Q: Methionine turns up all across the binding site on this target, a DUF4412 domain-containing protein from Xanthomonadales. The binder is a nanobody, numbered sequentially.

Target: MIFARSRAALPRLVFAAALLVSGTALAGPKEDMLALSKKFLALRSYHVTMISSDKRVPKTEMDFVAPDRYRMDSPPMGAQYMIGDTMYMTVDGRTMRIPMPKGMVSQWREPTRVFREVNALQIEALGTEAVNGKPAKKYRFAQSGAQATSTLMWVGADGYPIKMETSGGAGKRAYTMTMFYSRFNDPSIKIDIPK

Starting binder: QVQLVESGGGSVQPGESLRLSCQASGRFSGILIMAWYRQAPGKQRELVARIFIDGSTDYGDSAWGRFTISRDNTRNTVYLQMTSLNVEDTAVYYCNGKFLDERYFFLVEKYWGRGTQVTVSS

Predicted starting complex, target first:
């Protein structure tokens, strides 16, 4: 129900007058996300707790170590690793090496691709709200199309994302995934290739 | 979801051979393990053979030397070639598989087929 545009519009005039403007240059939401993306790609390590509305998906703890090491722990499954373009996992007491499509994992953090994708997003700033008792700037961004998703992101005072929530799918396949980020640049986070 | 459909069961005489097939269909991003189990009347379900994504295999004691597990990755099908069958091989044979989820590639799910009857009698 949208009638916001059916009333008479006020004339809009572009003033040619020179103004003495001590203007405040405000960064828009897009610039905020580009700056955050640059900062995030420079992280040496971080931790993520992932929670999904899909009951098949257990609570998952993930570590990242730059440039390309991920460890995922989803009890009762054993730890799973993504290192380079290779996934490692233990199934029935045996460590398996599973080659992923070439370049798929490395593209996750390729800067030109990341910045292009951010520039293509529609991004809306939603103000400030608390996350675990700390103020955070909230943003919404969405992709349209056949695989449309909607994402909320909360950015902490340090300029890192501390919470993200993504929704997608339809009907019985609808899902919401919530991610909590922490331990930025924590040197105690280490990931070794499993034997 | 994934469905496993067994075929190739039936009645044979001692010393004869059978080939069982199990085809996987549905939504998944990879097959980690496919296996055959069996359950004779009044007995516990036991491993017969399994094949891992890397092509390596394990056999249960009852199958060693007589049965061969193999796989056609293009058809998502696993086979159990059974030779030198005897009356103790009479059982329902079940396909079992461990699959990577289509959306959450770190999620492993287990599925069972409905089973196929193998009867060895003279």

What are the answers based on?

A: Every structure is a computed model and every outcome a prediction, not a measurement. Each candidate edits the binder and is compared with the reference, the best design so far.

Q: Gly30 in CDR1 makes no steady contact. How does aspartate in its place affect recognition?

A: Predicted recognition is essentially the same. The binder shifts, and Asp30 only grazes target Ile2. The reference stays.

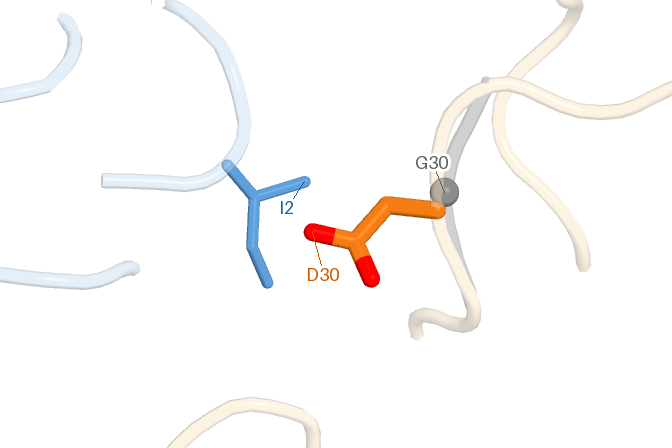
Aspartate in place of Gly30 near Ile2, old binder overlaid on the new pose, with old side chains gray, new ones orange and target residues blue. Dashes in these pictures mark polar contacts in a single prediction; the discussion ignores those that don't recur across predictions.

Q: Leu32 rests against target Met89 and Met96. Does arginine in its place make a better binder?

A: No, it is predicted to be far poorer, and is dropped. No reliable pose emerges, perhaps because burying a charge among methionines is costly.

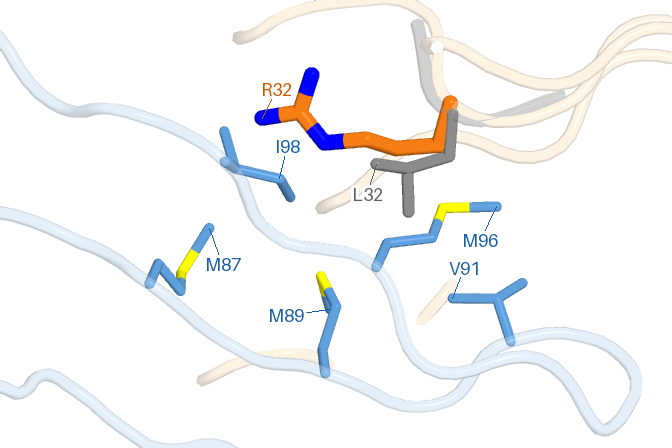
Arginine in place of Leu32, overlaid on the earlier pose near target Met89 and Met96.

Q: Leu107 in CDR3 leans on target Arg56. How would you classify tyrosine in its place?

A: Strongly affinity-enhancing in the prediction, making it the reference. Tyr107 lies against target Val57, Pro58 and Met72, where a broad ring probably covers more nonpolar surface. The binder shifts too, moving its Leu32 onto target Met87 and Met100.

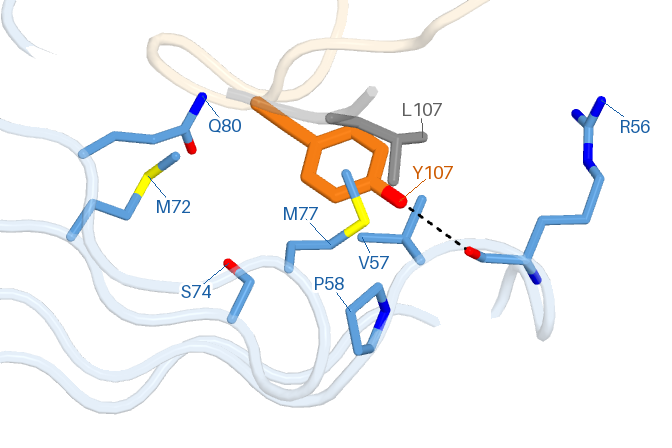
Tyrosine in place of Leu107, with target Val57, Pro58 and Met72.

Q: Ile51 has no steady contact, and Glu102 brushes target Ala8. Do methionine in place of Ile51 and phenylalanine in place of Glu102 gain or lose affinity?

A: They lose a great deal of predicted affinity and are discarded. Without a dependable pose, neither edit can be singled out.

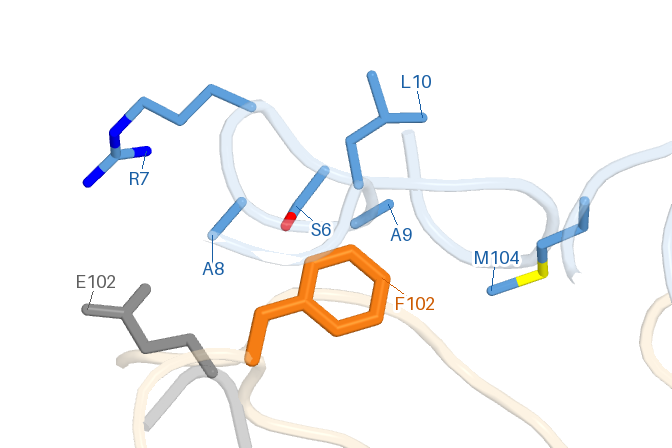
Phenylalanine in place of Glu102, overlaid on the earlier pose near target Ala8.

Q: Phe105 sits against target Phe15 and Trp108. With proline in its place, is binding tighter?

A: No, modelled binding is weaker, so the reference stands. Pro105 makes no lasting contact, and losing the aromatic packing is the likely cost.

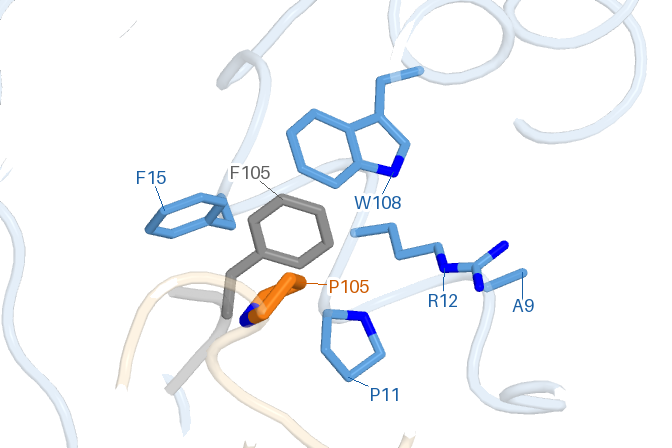
Proline in place of Phe105, with target Phe15 and Trp108.

Q: Phe28 has no steady target contact. What is the effect of arginine in its place?

A: Negative, and heavily so in the prediction, so Phe28 stays. Arg28 finds no partner, the pose moves, and binder Phe105 leaves target Phe15. Direct contacts don't explain this; Phe28 may support CDR1's shape.

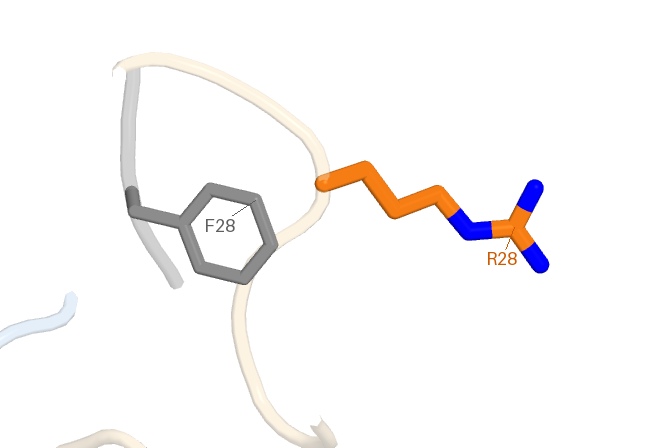
Arginine in place of Phe28, old binder overlaid on the new pose, with no target residue close enough to draw.

Q: Ile53 in CDR2 touches target Met100. How does recognition respond to leucine in place of both Ile53 and the non-contacting Phe28?

A: Predicted recognition suffers, and neither is kept. Leu28 has no steady contact, while Leu53 meets target Ile2 and Met96 in a shifted pose. Either edit could be responsible.

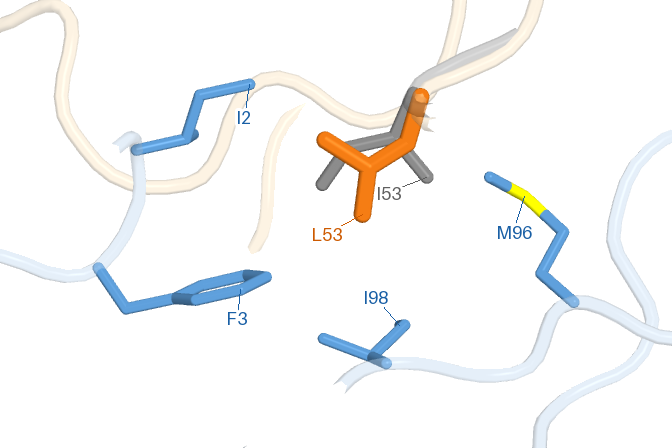
Leucine in place of Ile53, old binder overlaid on the new pose, near target Ile2 and Met96.

Q: Lys98 contacts target Val91, and Phe105 has its aromatic partners. Do phenylalanine in place of Lys98 and proline in place of Phe105 make a better binder?

A: Yes, a better predicted binder, and the new reference. Phe98 nestles against target Met77, Met89 and Val91, while Pro105 meets target Pro11. Since proline alone hurt, the gain probably comes from Phe98, whose ring suits that greasy patch better than a charge.

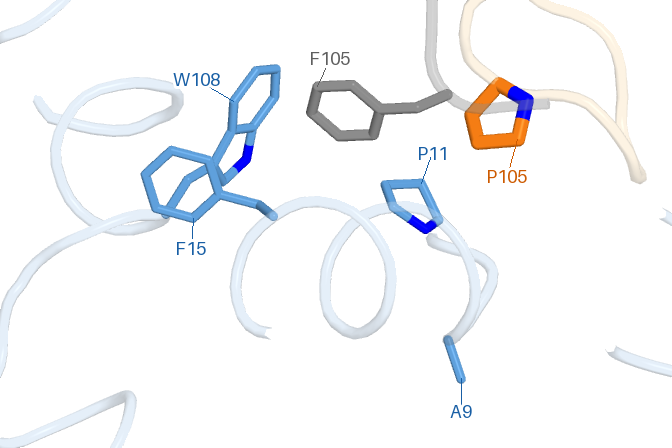
Proline in place of Phe105, with target Pro11, Phe15 and Trp108.

Q: Tyr104 hydrogen-bonds to target Ser52 and touches Val57 and Met177. How would you classify valine in its place?

A: Neutral for predicted affinity, so it isn't adopted. Val104 keeps both nonpolar contacts, suggesting the ring and hydrogen bond are dispensable here.

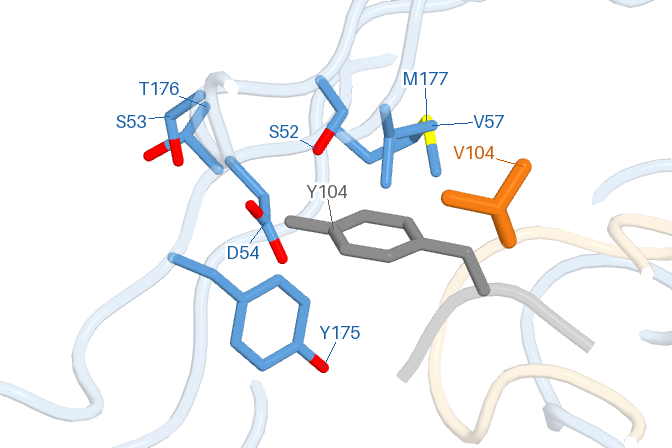
Valine in place of Tyr104, with target Ser52, Val57 and Met177.

Q: Phe28 now grazes target Ser6, and Leu32 contacts target Met87 and Met100. Does methionine in place of both gain or lose affinity?

A: It loses predicted affinity, and the reference holds. Met28 skims target Ile2, while Met32 keeps leucine's partners and adds target Ile98. Those contacts don't explain the loss, though Phe28 is again replaced.

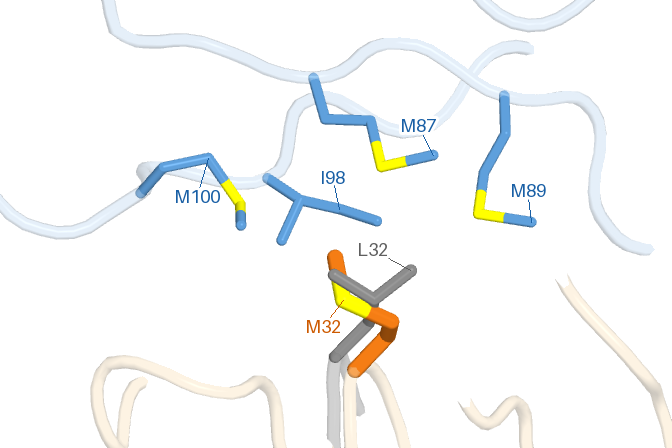
Methionine in place of Leu32, with target Met87, Ile98 and Met100.

Q: Ser29 just reaches target Ser6. With phenylalanine in its place, is binding tighter?

A: No, computed binding is essentially unchanged, so serine stays. Phe29 contacts target Pro11 and Met104, but extra packing there apparently adds little.

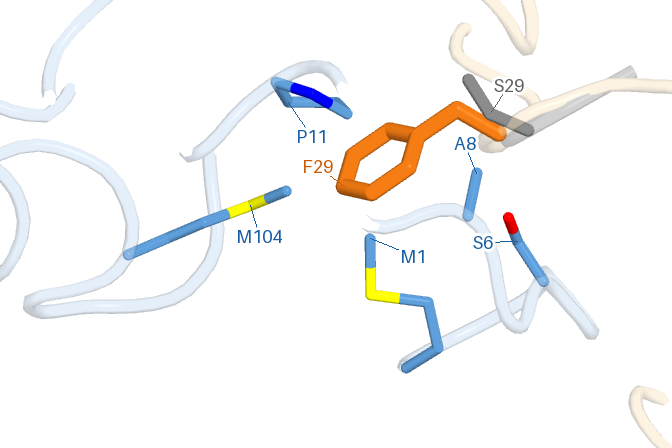
Phenylalanine in place of Ser29, with target Pro11 and Met104.

Q: Phe106 lies against target Met72 and Trp108. What is the effect of tyrosine in its place?

A: Positive in the prediction, and it becomes the reference. Tyr106 settles among target Met50, Val57, Thr60, Met72 and Met177. Its hydroxyl has no evident hydrogen bond, so better seating of the ring is the likelier reason.

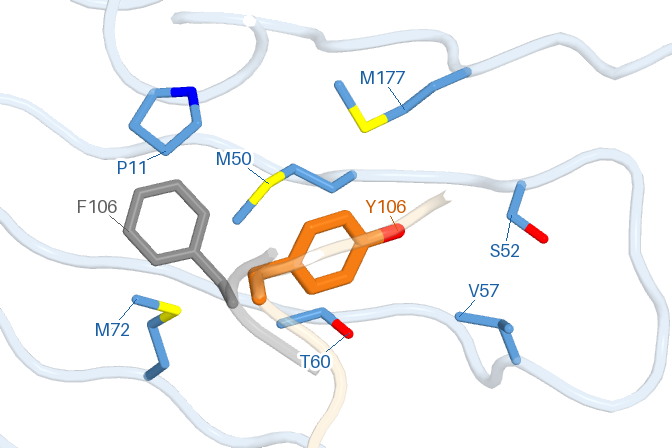
Tyrosine in place of Phe106, with target Met50, Val57, Thr60, Met72 and Met177.

Q: Tyr106 occupies that cluster, while Arg103 touches target Tyr175 and hydrogen-bonds to target Arg173's backbone. How do leucine in place of Arg103 and glycine in place of Tyr106 affect recognition?

A: Modelled recognition suffers, and both are dropped. Leu103 loses steady contact, Gly106 has no side chain to fill the cluster, and binder Asp101's salt bridge to target Arg56 disappears. Any of these could contribute.

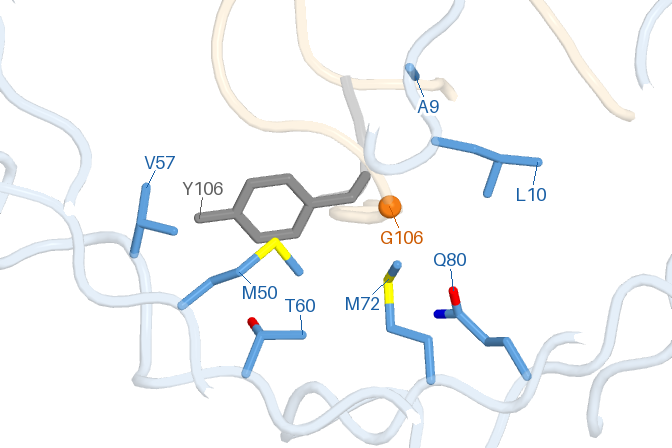
Glycine in place of Tyr106, with target Met50, Val57 and Met72.

Q: Arg27 presses against target Arg173, a like charge. Does leucine in its place make a better binder?

A: No, they are predicted to be on par, so arginine stays. Leu27 only brushes target Arg5 and Arg173; lost packing may offset any relief from repulsion.

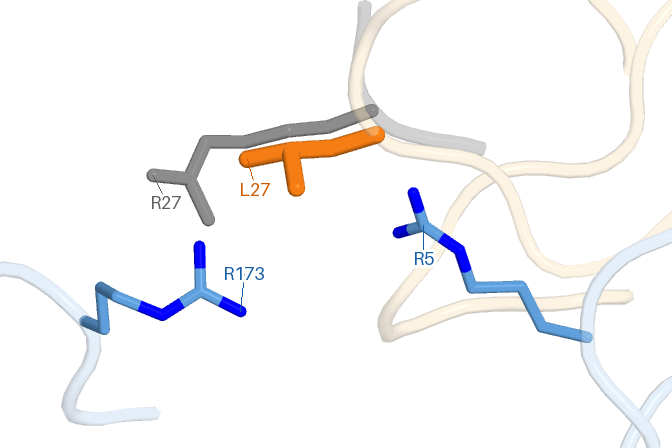
Leucine in place of Arg27, with target Arg5 and Arg173.

Q: Ser56 skims target Pro99, and Asp101 forms a salt bridge with target Arg56. How would you classify arginine in place of Ser56 with glutamate in place of Asp101?

A: Neutral in the prediction, and not carried forward. The new arginine hydrogen-bonds to target Arg97's backbone. Glu101 keeps the bridge but approaches target Asp54, another negative charge, so gains and costs may cancel.

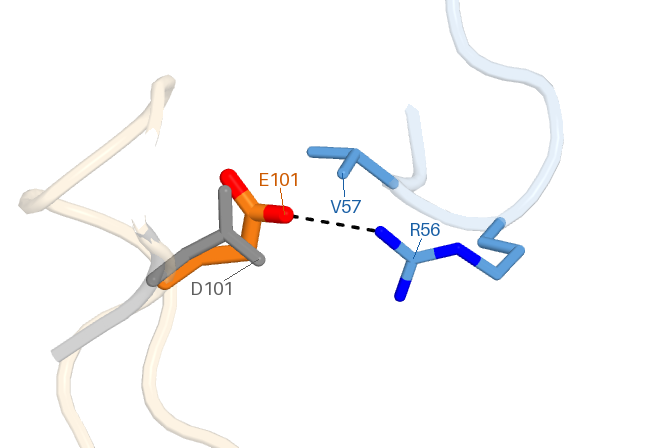
Glutamate in place of Asp101, with target Arg56 and Val57.

Q: Ile33 touches target Ile98. Tyr104 now spans target Ser52, Asp54, Val57, Tyr175 and Met177, and bonds to Thr176's backbone. Do valine in place of Ile33 and histidine in place of Tyr104 gain or lose affinity?

A: They gain predicted affinity and form the new reference. Val33 meets target Met96, as does binder Phe98, while His104 hydrogen-bonds to target Ser52 and touches Val57. Smaller side chains may let the loops settle closer, but neither edit is isolated.

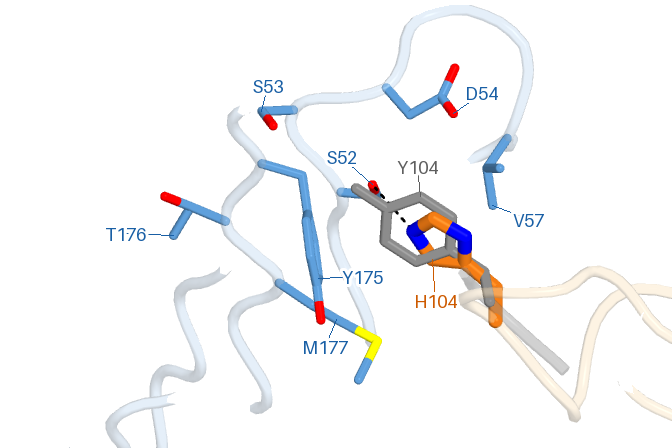
Histidine in place of Tyr104, with target Ser52 and Val57.

Q: Phe98 covers target Met89, Val91 and Met96. With glutamate in its place, is binding tighter?

A: No, predicted binding is weaker, so Phe98 stays. Glu98 hardly reaches the two methionines, consistent with this patch preferring a ring to either charge.

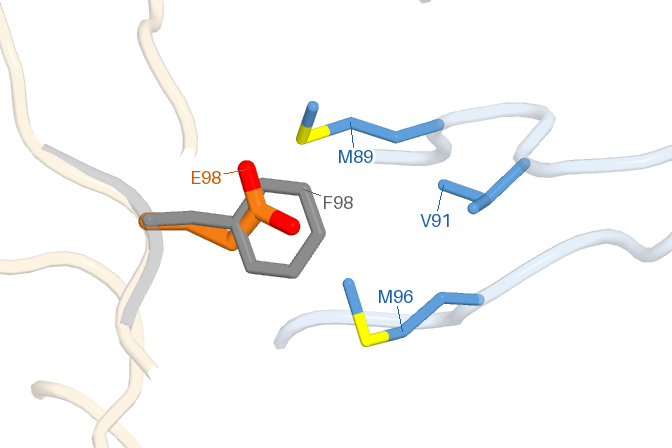
Glutamate in place of Phe98, with target Met89, Val91 and Met96.

Q: Arg27 lies near target Arg173, and Asp101 pairs with target Arg56. What is the effect of aspartate in place of Arg27 with glycine in place of Asp101?

A: Negative in the prediction, so both are rejected. Neither new residue holds a contact, and target Arg56 loses its bridges to binder Asp101 and Glu109. That is a plausible cause, though Asp27 may contribute.

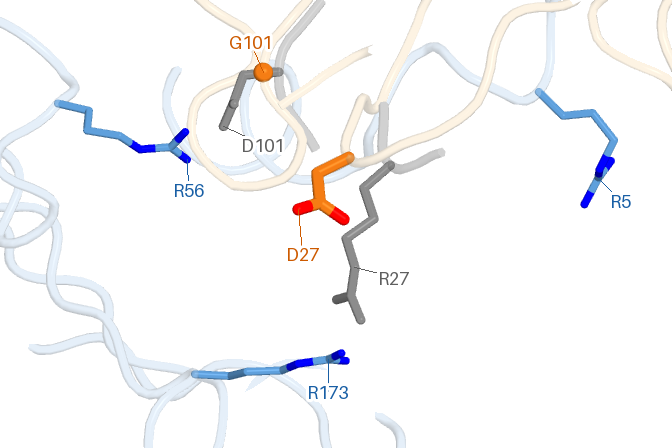
Aspartate in place of Arg27 and glycine in place of Asp101, with target Arg5, Arg56 and Arg173.

Q: Which design is best overall?

A: The one carrying Val33, Phe98, His104, Pro105, Tyr106 and Tyr107. It is predicted to bind far better than the start, with a confidently modelled interface.

Final binder: QVQLVESGGGSVQPGESLRLSCQASGRFSGILVMAWYRQAPGKQRELVARIFIDGSTDYGDSAWGRFTISRDNTRNTVYLQMTSLNVEDTAVYYCNGFFLDERHPYYVEKYWGRGTQVTVSS

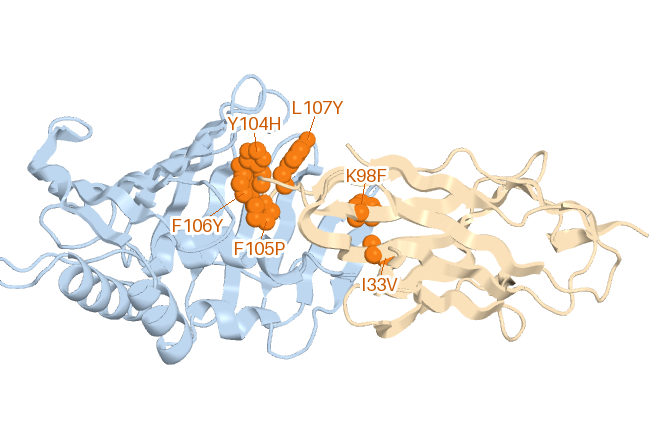
The final complex, target pale blue and binder pale orange, with side chains that differ from the start as orange spheres.

Q: What does this target want from a binder?

A: The predictions favor aromatic CDR3 side chains on its methionine-rich strands: Phe98 against target Met89, Val91 and Met96, Tyr106 among target Met50, Met72 and Met177, and Tyr107 over target Val57 and Pro58. They also favor nonpolar residues at binder positions 32 and 33, and acids at 101 and 109 facing target Arg56. Position 104 tolerates smaller side chains.

They disfavor arginine at 32, charges at 98, and proline at 105 on its own. Glycine at 101 or 106 looks risky, though each appears only in a pair. Binder Phe28 is best left alone: despite little side-chain contact, every candidate replacing it is predicted to bind worse.